# Antibody design against a Nitrobacteraceae helix-turn-helix regulator

The binder, an antibody Fv, covers a patch of short helices and connecting loops on a helix-turn-helix transcriptional regulator from Nitrobacteraceae. This surface mixes alanines and aromatic rings with several arginines. All complexes here are modeled, and their binding outcomes are predictions rather than measurements.

Target sequence: METLDSPESVRAAFSGPMVKTGRPTARPQRVEAIPGQTGRLKALRAAYGYTEAAAFARFLDIPVQTYNPFENGARLSLPVALQIVRRIPGMTLDYLYFGKPDGLPLDVARRLGLLDPPGKRSS

Starting design: VH: EVKLLESGPGLVAPSESLSITCTISGFSLRWDAVSWIRQPPGKGLEWLGVILPDGFTDFNSLFKSRLSITRDNSKSQVFLEMDSLQTDDTAMYYCAKMVLIGDSDYWGQGTSVTVSS VL: EIVMTQSPKFMSTSIGDRVNITCKATQNVDDFVTWYQQKPGQSPQALIFLASRRYTGVPARFTGSGSGTDFTLTINNVKSEDLADYFCLQQYSDPHTFGSGTKLEIK

Here is the predicted structure of the unmutated complex.
Amino acid sequence: METLDSPESVRAAFSGPMVKTGRPTARPQRVEAIPGQTGRLKALRAAYGYTEAAAFARFLDIPVQTYNPFENGARLSLPVALQIVRRIPGMTLDYLYFGKPDGLPLDVARRLGLLDPPGKRSS
Amino acid sequence: EVKLLESGPGLVAPSESLSITCTISGFSLRWDAVSWIRQPPGKGLEWLGVILPDGFTDFNSLFKSRLSITRDNSKSQVFLEMDSLQTDDTAMYYCAKMVLIGDSDYWGQGTSVTVSS
Amino acid sequence: EIVMTQSPKFMSTSIGDRVNITCKATQNVDDFVTWYQQKPGQSPQALIFLASRRYTGVPARFTGSGSGTDFTLTINNVKSEDLADYFCLQQYSDPHTFGSGTKLEIK
């Protein structure tokens, strides 16, 4: 499935945050196709106990060589995103692609470190 | 509320086997890994191994030949077995729900194992 | 296996001081580092996950920084209850490995 090519999508693909802090820095890394995607995937698998990509790929029933590129900057494919959603109850495409937690069940959001501690919320 | 509690033999003779049970509550073994860690007296922490939510295990290579980790999901229990204990296996043994990210790590209180002739 | 070289091994400090404890990994671990505090006679307690994020209930004077191979736990405004051993842990690859620990004593 192809995404529409839009000005916002193009800016996101080519723009990384460049913050001048007064430190001399190099920019050695490639721009991620989807900002924050690799960090979210690594955090997601670790939140369910899969600290290595190969273990998570096994859980997803996907060859690790098919999965690994998505943790290394390649755009997460819709088939793999849907498999993640299928295998992790309550996971959403909004979280995977955009980091938006709004549709996540509270337990899933808490696992991912996206909520305040249990004692802070009035219920 | 997440809780883990280790139960072990206390004293083990050299060359014998160790069996420790970790009883859990407040989470499901289907969705959380359980790790085993030990701490020799006055020393640092040693990661021993893990049982993953899908039931696969992985072990520290230094201990792999002597370790077994199994579980019973219906009893909410994880089991550590270690063979051929020697005096340098004397340690506090912990089970833990260790997360890279999430709401918190949870550790049992530990169970002391002494290997003595 | 990834070795976590932790320093210092021992530190004696005064209440109100700022303390830095470092861990160096022998290879890249991204930000998959957890910092633990172990008070005398207790199980380890997690302070910081993903190198820089505090667990719930951890006082703001504990901060973590770093990525890749170099990591620092900073304790600002040290208090008497901070008397403990401190450990880093990498969870990037199996086997997970702890640093050797830092004993913090209060003068």
């Amino acid at each position: 499935m192809e995404t529409l090519d839009s000005p916002e999508s193009v800016r996101a693909a080519f723009s990384g945050p460049m913050v001048k802090t007064g430190r001399p820095t190099a920019r050695p890394q490639r721009v991620e196709a989807i900002p924050g995607q690799t960090g979210r995937l690594k955090a997601l698998r670790a939140a369910y106990g899969y600290t290595e990509a190969a273990a998570f790929a096994r859980f997803l029933d996907i060859p690790v060589q098919t999965y690994n590129p998505f943790e290394n900057g390649a755009r997460l494919s819709l088939p793999v995103a849907l498999q993640i959603v299928r295998r992790i109850p309550g996971m959403t495409l909004d979280y995977l692609y955009f980091g938006k937690p709004d549709g996540l069940p509270l337990d899933v959001a808490r696992r991912l470190g996206l909520l305040d501690p249990p004692g802070k919320r009035s219920s | 509320e997440v809780k883990l509690l280790e139960s072990g033999p206390g004293l083990v003779a050299p060359s014998e086997s160790l069996s420790i049970t970790c009883t859990i509550s407040g989470f499901s073994l289907r969705w959380d890994a359980v790790s085993w860690i030990r701490q020799p007296p006055g020393k640092g922490l040693e990661w021993l191994g893990v049982i993953l939510p899908d039931g696969f295990t992985d072990f520290n290579s230094l201990f792999k030949s002597r370790l077994s980790i199994t579980r019973d999901n219906s009893k909410s229990q994880v089991f550590l077995e270690m063979d051929s204990l020697q005096t340098d296996d004397t340690a506090m043994y912990y089970c833990a729900k260790m997360v890279l990210i999430g709401d918190s790590d949870y550790w049992g209180q530990g169970t002391s194992v002494t290997v003595s002739s | 296996e990834i070795v976590m070289t932790q320093s210092p091994k021992f530190m004696s400090t005064s209440i109100g001081d700022r303390v830095n404890i470092t861990c160096k990994a022998t290879q890249n671990v991204d930000d998959f580092v957890t910092w633990y505090q172990q008070k005398p006679g207790q199980s380890p307690q997690a302070l910081i996950f993903l190198a820089s994020r505090r667990y719930t209930g951890v006082p703001a004077r504990f901060t973590g920084s770093g990525s890749g191979t170099d990591f620092t736990l900073t304790i600002n405004n040290v208090k008497s209850e901070d008397l403990a051993d401190y450990f880093c842990l990498q969870q990037y690859s199996d086997p997970h490995t702890f640093g050797s620990g830092t004993k913090l004593e209060i003068k």

Numbering runs sequentially along each chain and follows no antibody scheme. Each trial applies its swaps to the incumbent, the best design so far.

## Trial 1: heavy-chain L52Y and P53F

Heavy-chain Leu52 and Pro53 both rest against target Tyr50. With L52Y and P53F, predicted affinity falls steeply, and the model finds no reliable binding position. Two added rings may crowd the tyrosine, and losing proline may loosen the loop.

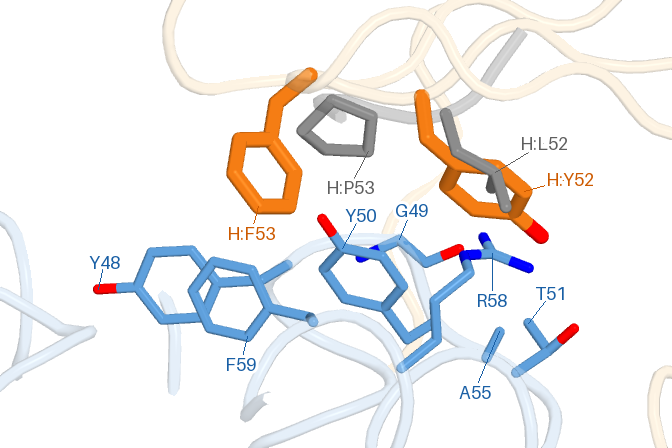
Heavy-chain L52Y and P53F are overlaid on the earlier pose near target Tyr50, with old side chains gray, new ones orange and target residues blue. In every panel, a dashed line is a polar contact in that particular model; the discussion ignores those that don't recur across predictions.

## Trial 2: heavy-chain D32Y and A33P, light-chain F32L

Heavy-chain Asp32 forms a salt bridge with target Arg111, while heavy-chain Ala33 grazes target Gly49 and light-chain Phe32 grazes target Lys42 and Thr51. The three swaps are expected to hurt badly. No dependable complex emerges. Removing the charge pair is a plausible cause, though proline could also distort the backbone.

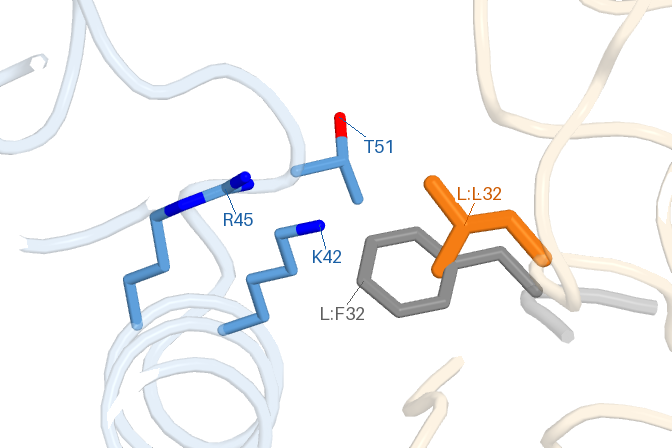
Light-chain F32L is overlaid on the earlier pose near target Lys42, Arg45 and Thr51.

## Trial 3: heavy-chain A33Y, light-chain F32L

Heavy-chain Ala33, beside target Gly49, now becomes tyrosine, and F32L again replaces the light-chain ring near target Lys42 and Thr51. The pair is computed to be strongly unfavorable, with uncertain docking. Tyrosine may not fit so near the target backbone, but F32L, shared with trial 2, could also be responsible.

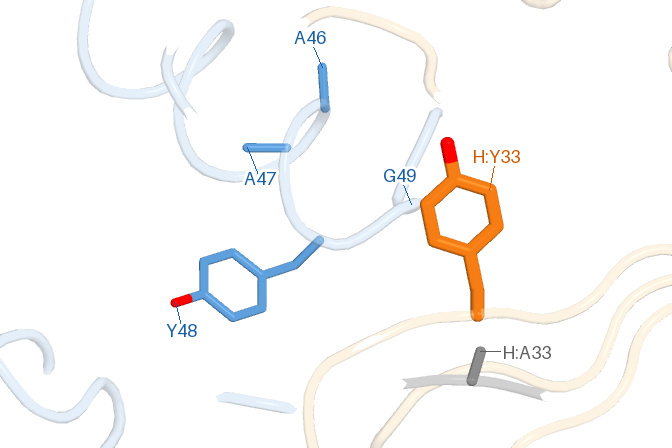
Heavy-chain A33Y is shown with target Ala46, Ala47, Tyr48 and Gly49.

## Trial 4: heavy-chain I101Q and G102D

Heavy-chain Ile101 lies against target Ala43 and Leu112, and heavy-chain Gly102 skims target Arg110, Arg111 and Gly113. Predicted affinity drops sharply with I101Q and G102D, and the binder has no settled placement. Glutamine probably suits the nonpolar patch poorly, while aspartate may lack room despite the nearby positive charges.

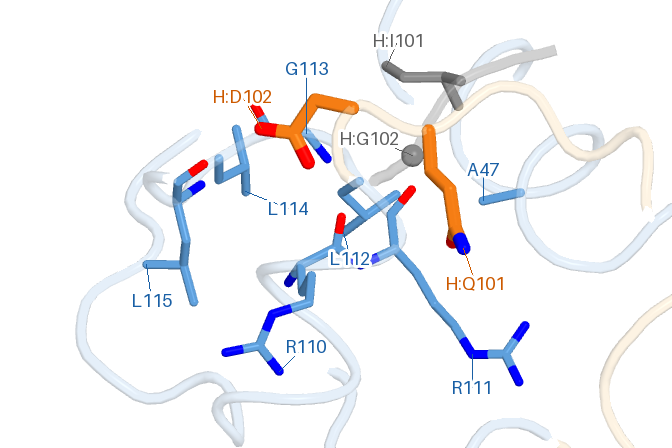
Heavy-chain I101Q and G102D are overlaid on the earlier pose near target Ala47, Arg111 and Leu112.

## Trial 5: heavy-chain I101V, light-chain F32R

I101V shortens the heavy-chain side chain on target Ala43 and Leu112, and F32R replaces the light-chain ring that brushes target Lys42 and Thr51. Predicted affinity rises greatly, making this the incumbent.

Heavy-chain Val101 lightly touches target Ala43, Ala46 and Arg111, and light-chain Arg32 just reaches target Lys42. Heavy-chain Trp31 adds target Phe59 to its contacts. The smaller valine may let the heavy chain seat better, but these modest contacts do not explain so large a gain, and neither swap is tested alone.

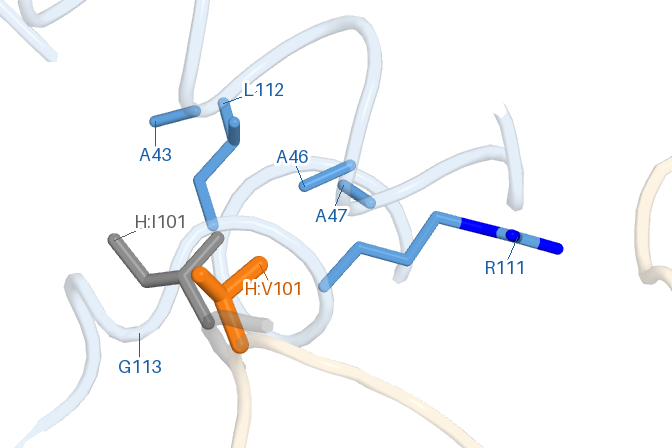
Heavy-chain I101V is shown with target Ala43, Ala46, Ala47, Arg111 and Leu112.

## Trial 6: heavy-chain W31F, light-chain Y92L

Heavy-chain Trp31 nestles against target Tyr48, Phe59 and Pro89, with a backbone hydrogen bond to target Arg111. Light-chain Tyr92 only brushes target Thr51. Together, W31F and Y92L are expected to hurt severely, and the modeled complex is unreliable. A single ring probably cannot span the surface that tryptophan covers.

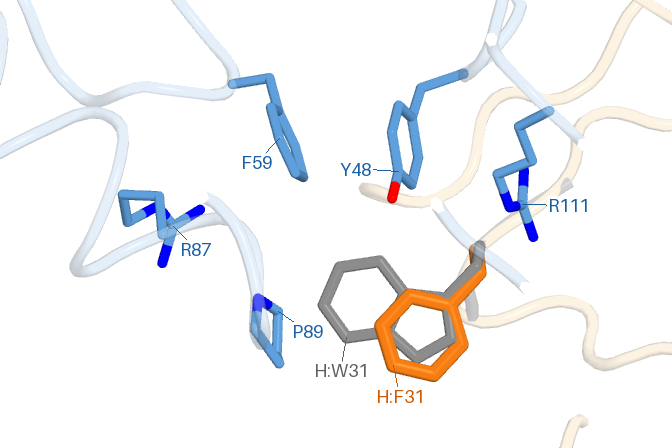
Heavy-chain W31F is overlaid on the earlier pose near target Tyr48, Phe59 and Pro89.

## Trial 7: heavy-chain D54H and V101Q

Heavy-chain Asp54 pairs with target Arg58, lies against target Tyr50 and makes a backbone hydrogen bond to it. Heavy-chain Val101 skims target Ala43, Ala46 and Arg111. The combination of D54H and V101Q is computed to be highly unfavorable. No trustworthy pose results, perhaps because histidine gives up the salt bridge while glutamine again brings a polar group to the alanines.

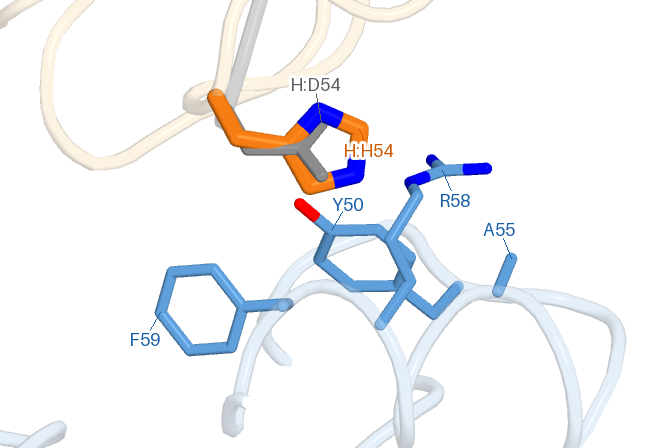
Heavy-chain D54H is overlaid on the earlier pose near target Tyr50 and Arg58.

## Trial 8: heavy-chain L52F and D103W, light-chain D94T

Heavy-chain Leu52 contacts target Tyr50, and heavy-chain Asp103 grazes target Arg110 and Pro118. Light-chain Asp94 makes a backbone hydrogen bond to target Glu52, close to its like charge. With these three swaps, predicted affinity falls.

Heavy-chain Phe52 reaches target Tyr50 and Ala55, heavy-chain Trp103 covers target Arg111, Pro117 and Pro118, and light-chain Thr94 keeps the backbone bond. However, light-chain Arg32 now sits near target Arg45. That repulsion, and the loss of an acid beside target Arg110, may outweigh the extra packing.

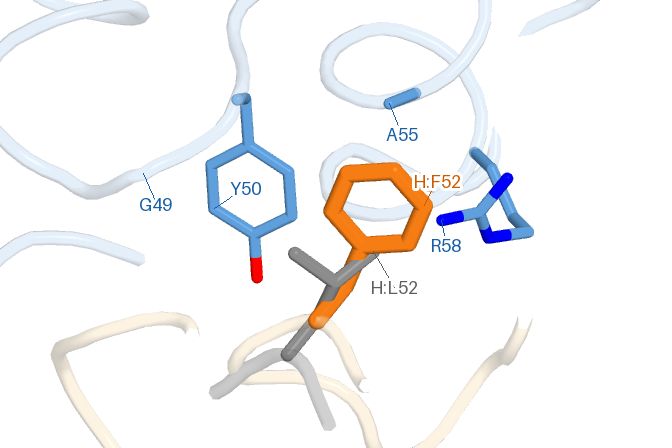
Heavy-chain L52F is shown with target Gly49, Tyr50, Ala55 and Arg58.

## Trial 9: heavy-chain W31Y and G102A

W31Y alters the heavy-chain ring on target Tyr48, Phe59 and Pro89, and G102A adds a methyl beside target Arg110, Arg111 and Gly113. A large loss of affinity is predicted, and the binder's position is unresolved. Tyrosine may cover too little surface, or the loop may need glycine's flexibility.

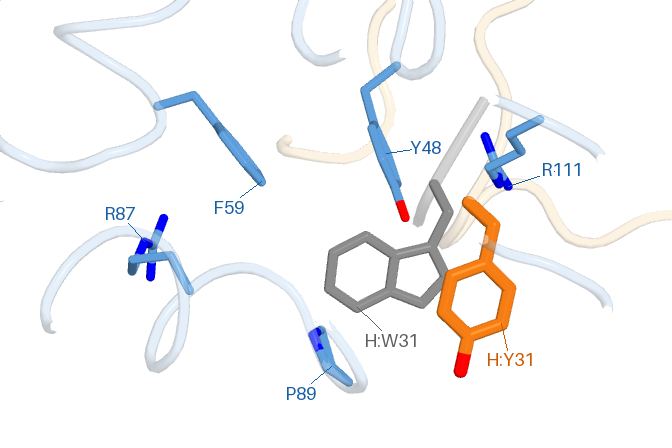
Heavy-chain W31Y is overlaid on the earlier pose near target Tyr48, Phe59 and Pro89.

## Trial 10: heavy-chain D54E, light-chain R32F and S93Y

D54E lengthens the heavy-chain acid paired with target Arg58. Light-chain Arg32 grazes target Lys42, and light-chain Ser93 grazes target Thr51 and Glu52. Swapping all three is expected to hurt greatly, leaving no credible docking. Glutamate keeps the charge, so its reach may matter, though either new ring could equally be at fault.

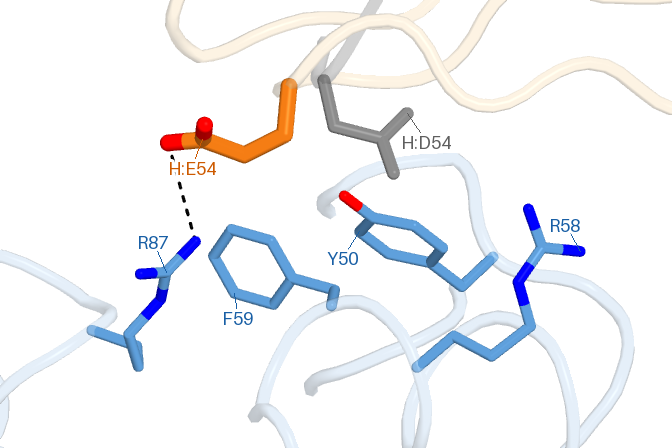
Heavy-chain D54E is shown with target Tyr50, Arg58, Phe59 and Arg87.

## Trial 11: heavy-chain D103W, light-chain Q91T

Heavy-chain Asp103 has slight contact with target Arg110 and Pro118, as does light-chain Gln91 with target Thr51. Predicted affinity plunges with D103W and Q91T, and no convincing complex forms. Both variants carrying D103W lose ground, suggesting that an acid suits this arginine-rich edge better, although the swap is never isolated.

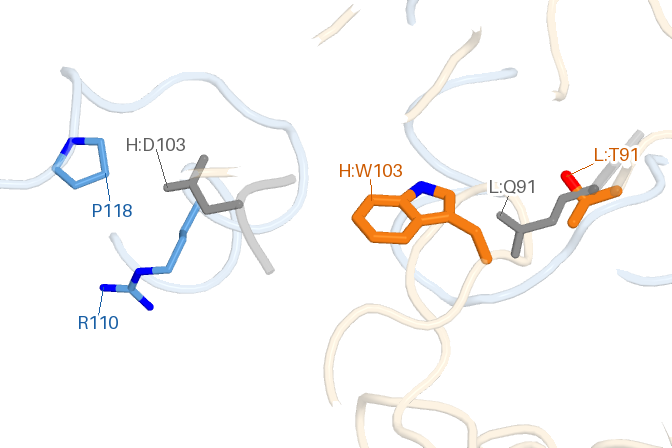
Heavy-chain D103W and light-chain Q91T are overlaid on the earlier pose, with target Arg110 and Pro118 drawn.

## Trial 12: heavy-chain L100I and S104N

Heavy-chain Leu100 sits on target Ala46, while heavy-chain Ser104 has no lasting target contact. The L100I and S104N pair is computed to be favorable and joins the incumbent.

Heavy-chain Ile100 touches both target Ala46 and Gly49, and heavy-chain Asn104 still makes no steady contact. Light-chain His96 trades its hydrogen bond to target Thr51 for packing. Isoleucine's branching may fit this shallow surface better, or asparagine may help shape the loop.

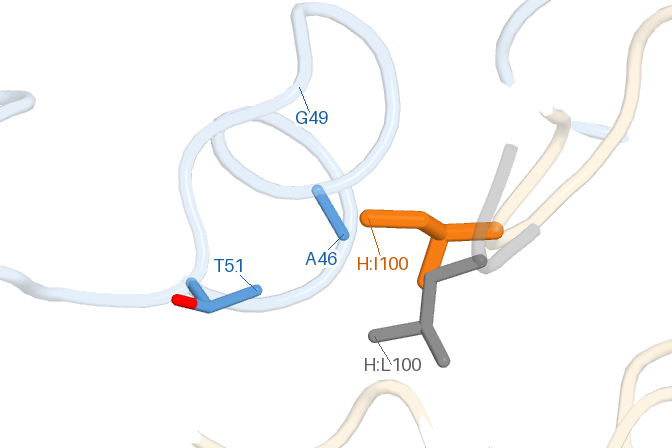
Heavy-chain L100I is shown with target Ala46, Gly49 and Thr51.

## Trial 13: heavy-chain R30T and M98L, light-chain D94S

Neither heavy-chain Arg30 nor Met98 steadily touches the target. Light-chain Asp94 now hydrogen-bonds to target Thr51 but remains near the negative target Glu52. These swaps are expected to help, and all three are carried forward.

Heavy-chain Thr30 and Leu98 likewise lack steady contacts. Light-chain Ser94 makes a backbone hydrogen bond to target Glu52. Light-chain Ser93, His96 and Arg32 gain hydrogen bonds to target Glu52, Thr51 and the Lys42 backbone, respectively. Heavy-chain Asp54 loses one bond to target Tyr50, and heavy-chain Ile100 leaves target Gly49. Relief of charge repulsion may contribute, although removing the same acid did not rescue trial 8.

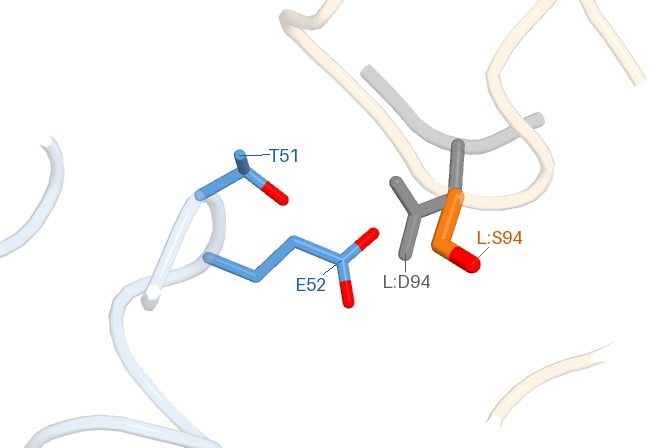
Light-chain D94S is shown with target Thr51 and Glu52.

## Trial 14: heavy-chain D54N, light-chain S93Q

Heavy-chain Asp54 engages target Tyr50 and Arg58, and light-chain Ser93 hydrogen-bonds to target Glu52. With D54N and S93Q, computed affinity falls a long way and the pose becomes uncertain. Asparagine keeps the size but loses the charge. Alongside the histidine and glutamate variants, this suggests that both properties matter, though each came with other swaps.

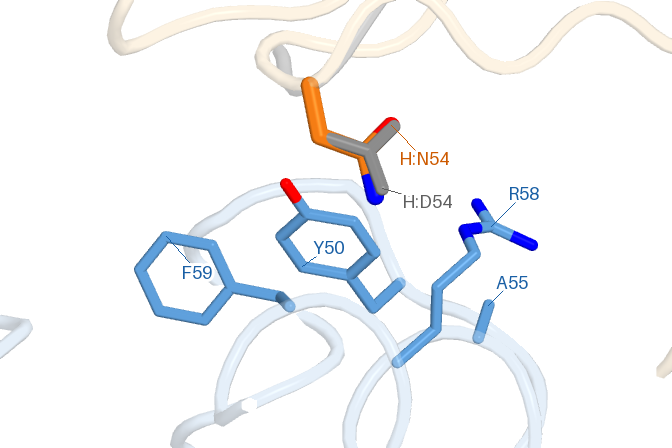
Heavy-chain D54N is overlaid on the earlier pose near target Tyr50 and Arg58.

## Trial 15: heavy-chain T30R and G102S, light-chain R32F

Heavy-chain Thr30 has no steady contact, heavy-chain Gly102 skims target Arg110, Arg111 and Gly113, and light-chain Arg32 bonds to the target Lys42 backbone. The set is computed to be very unfavorable.

The binder shifts. Heavy-chain Ser102 hydrogen-bonds to the target Arg111 backbone, while heavy-chain Arg30 stays uninvolved. Light-chain Phe32 settles on target Ala46, and light-chain Asp30 pairs with target Lys42. These contacts apparently fail to offset displacement from the earlier fit.

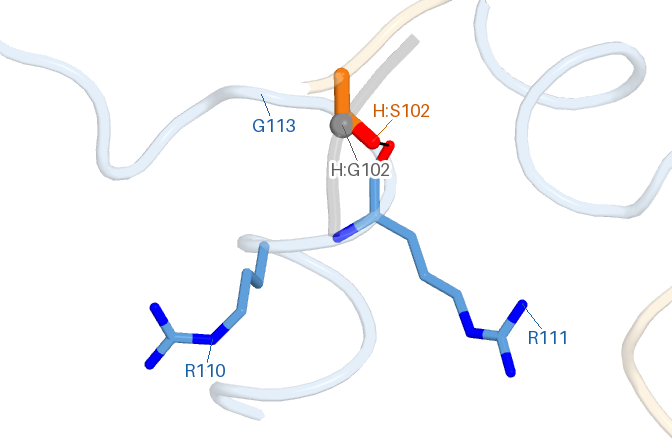
Heavy-chain G102S is shown with target Arg110, Arg111 and Gly113.

## The best design

The trial 13 design is best overall, with a confidently modeled interface and predicted affinity far above the start. It carries heavy-chain R30T, M98L, L100I, I101V and S104N, plus light-chain F32R and D94S.

Final design: VH: EVKLLESGPGLVAPSESLSITCTISGFSLTWDAVSWIRQPPGKGLEWLGVILPDGFTDFNSLFKSRLSITRDNSKSQVFLEMDSLQTDDTAMYYCAKLVIVGDNDYWGQGTSVTVSS VL: EIVMTQSPKFMSTSIGDRVNITCKATQNVDDRVTWYQQKPGQSPQALIFLASRRYTGVPARFTGSGSGTDFTLTINNVKSEDLADYFCLQQYSSPHTFGSGTKLEIK

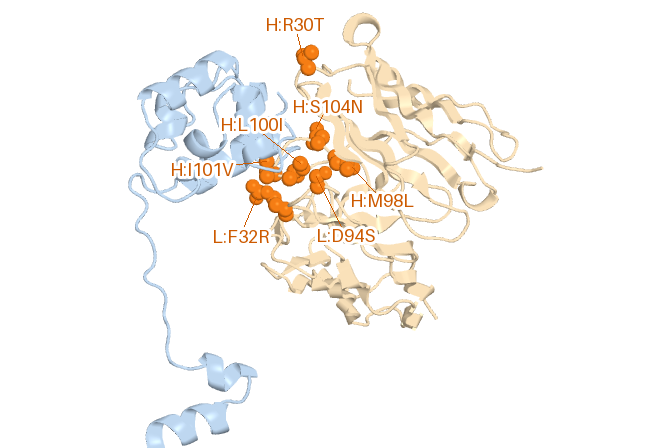
The whole final complex shows the target in pale blue, the binder in pale orange and side chains changed from the start as orange spheres.

## What this target wants

The predictions favor a heavy-chain core with Trp31 against target Tyr48, Phe59 and Pro89, and compact Leu52 and Pro53 on target Tyr50. Heavy-chain aspartates at 32, 54 and 103 meet target Arg111, Arg58 and Arg110, respectively. Branched, nonpolar heavy-chain Ile100 and Val101 suit target Ala46 and Ala47, followed by glycine at 102.

On the light chain, the predictions favor hydrogen bonding: Arg32 and Arg53 to the target backbone at Lys42 and Gly113, Ser93 and Ser94 to target Glu52, and His96 to target Thr51.

Since swaps always came in groups, the cautions are inferences. The predictions argue against a light-chain acid beside target Glu52 and, on the heavy chain, against a smaller ring at 31, new rings at 33, 52, 53 or 103, glutamine at 101, any side chain at 102, and replacing the aspartates that face the target's arginines.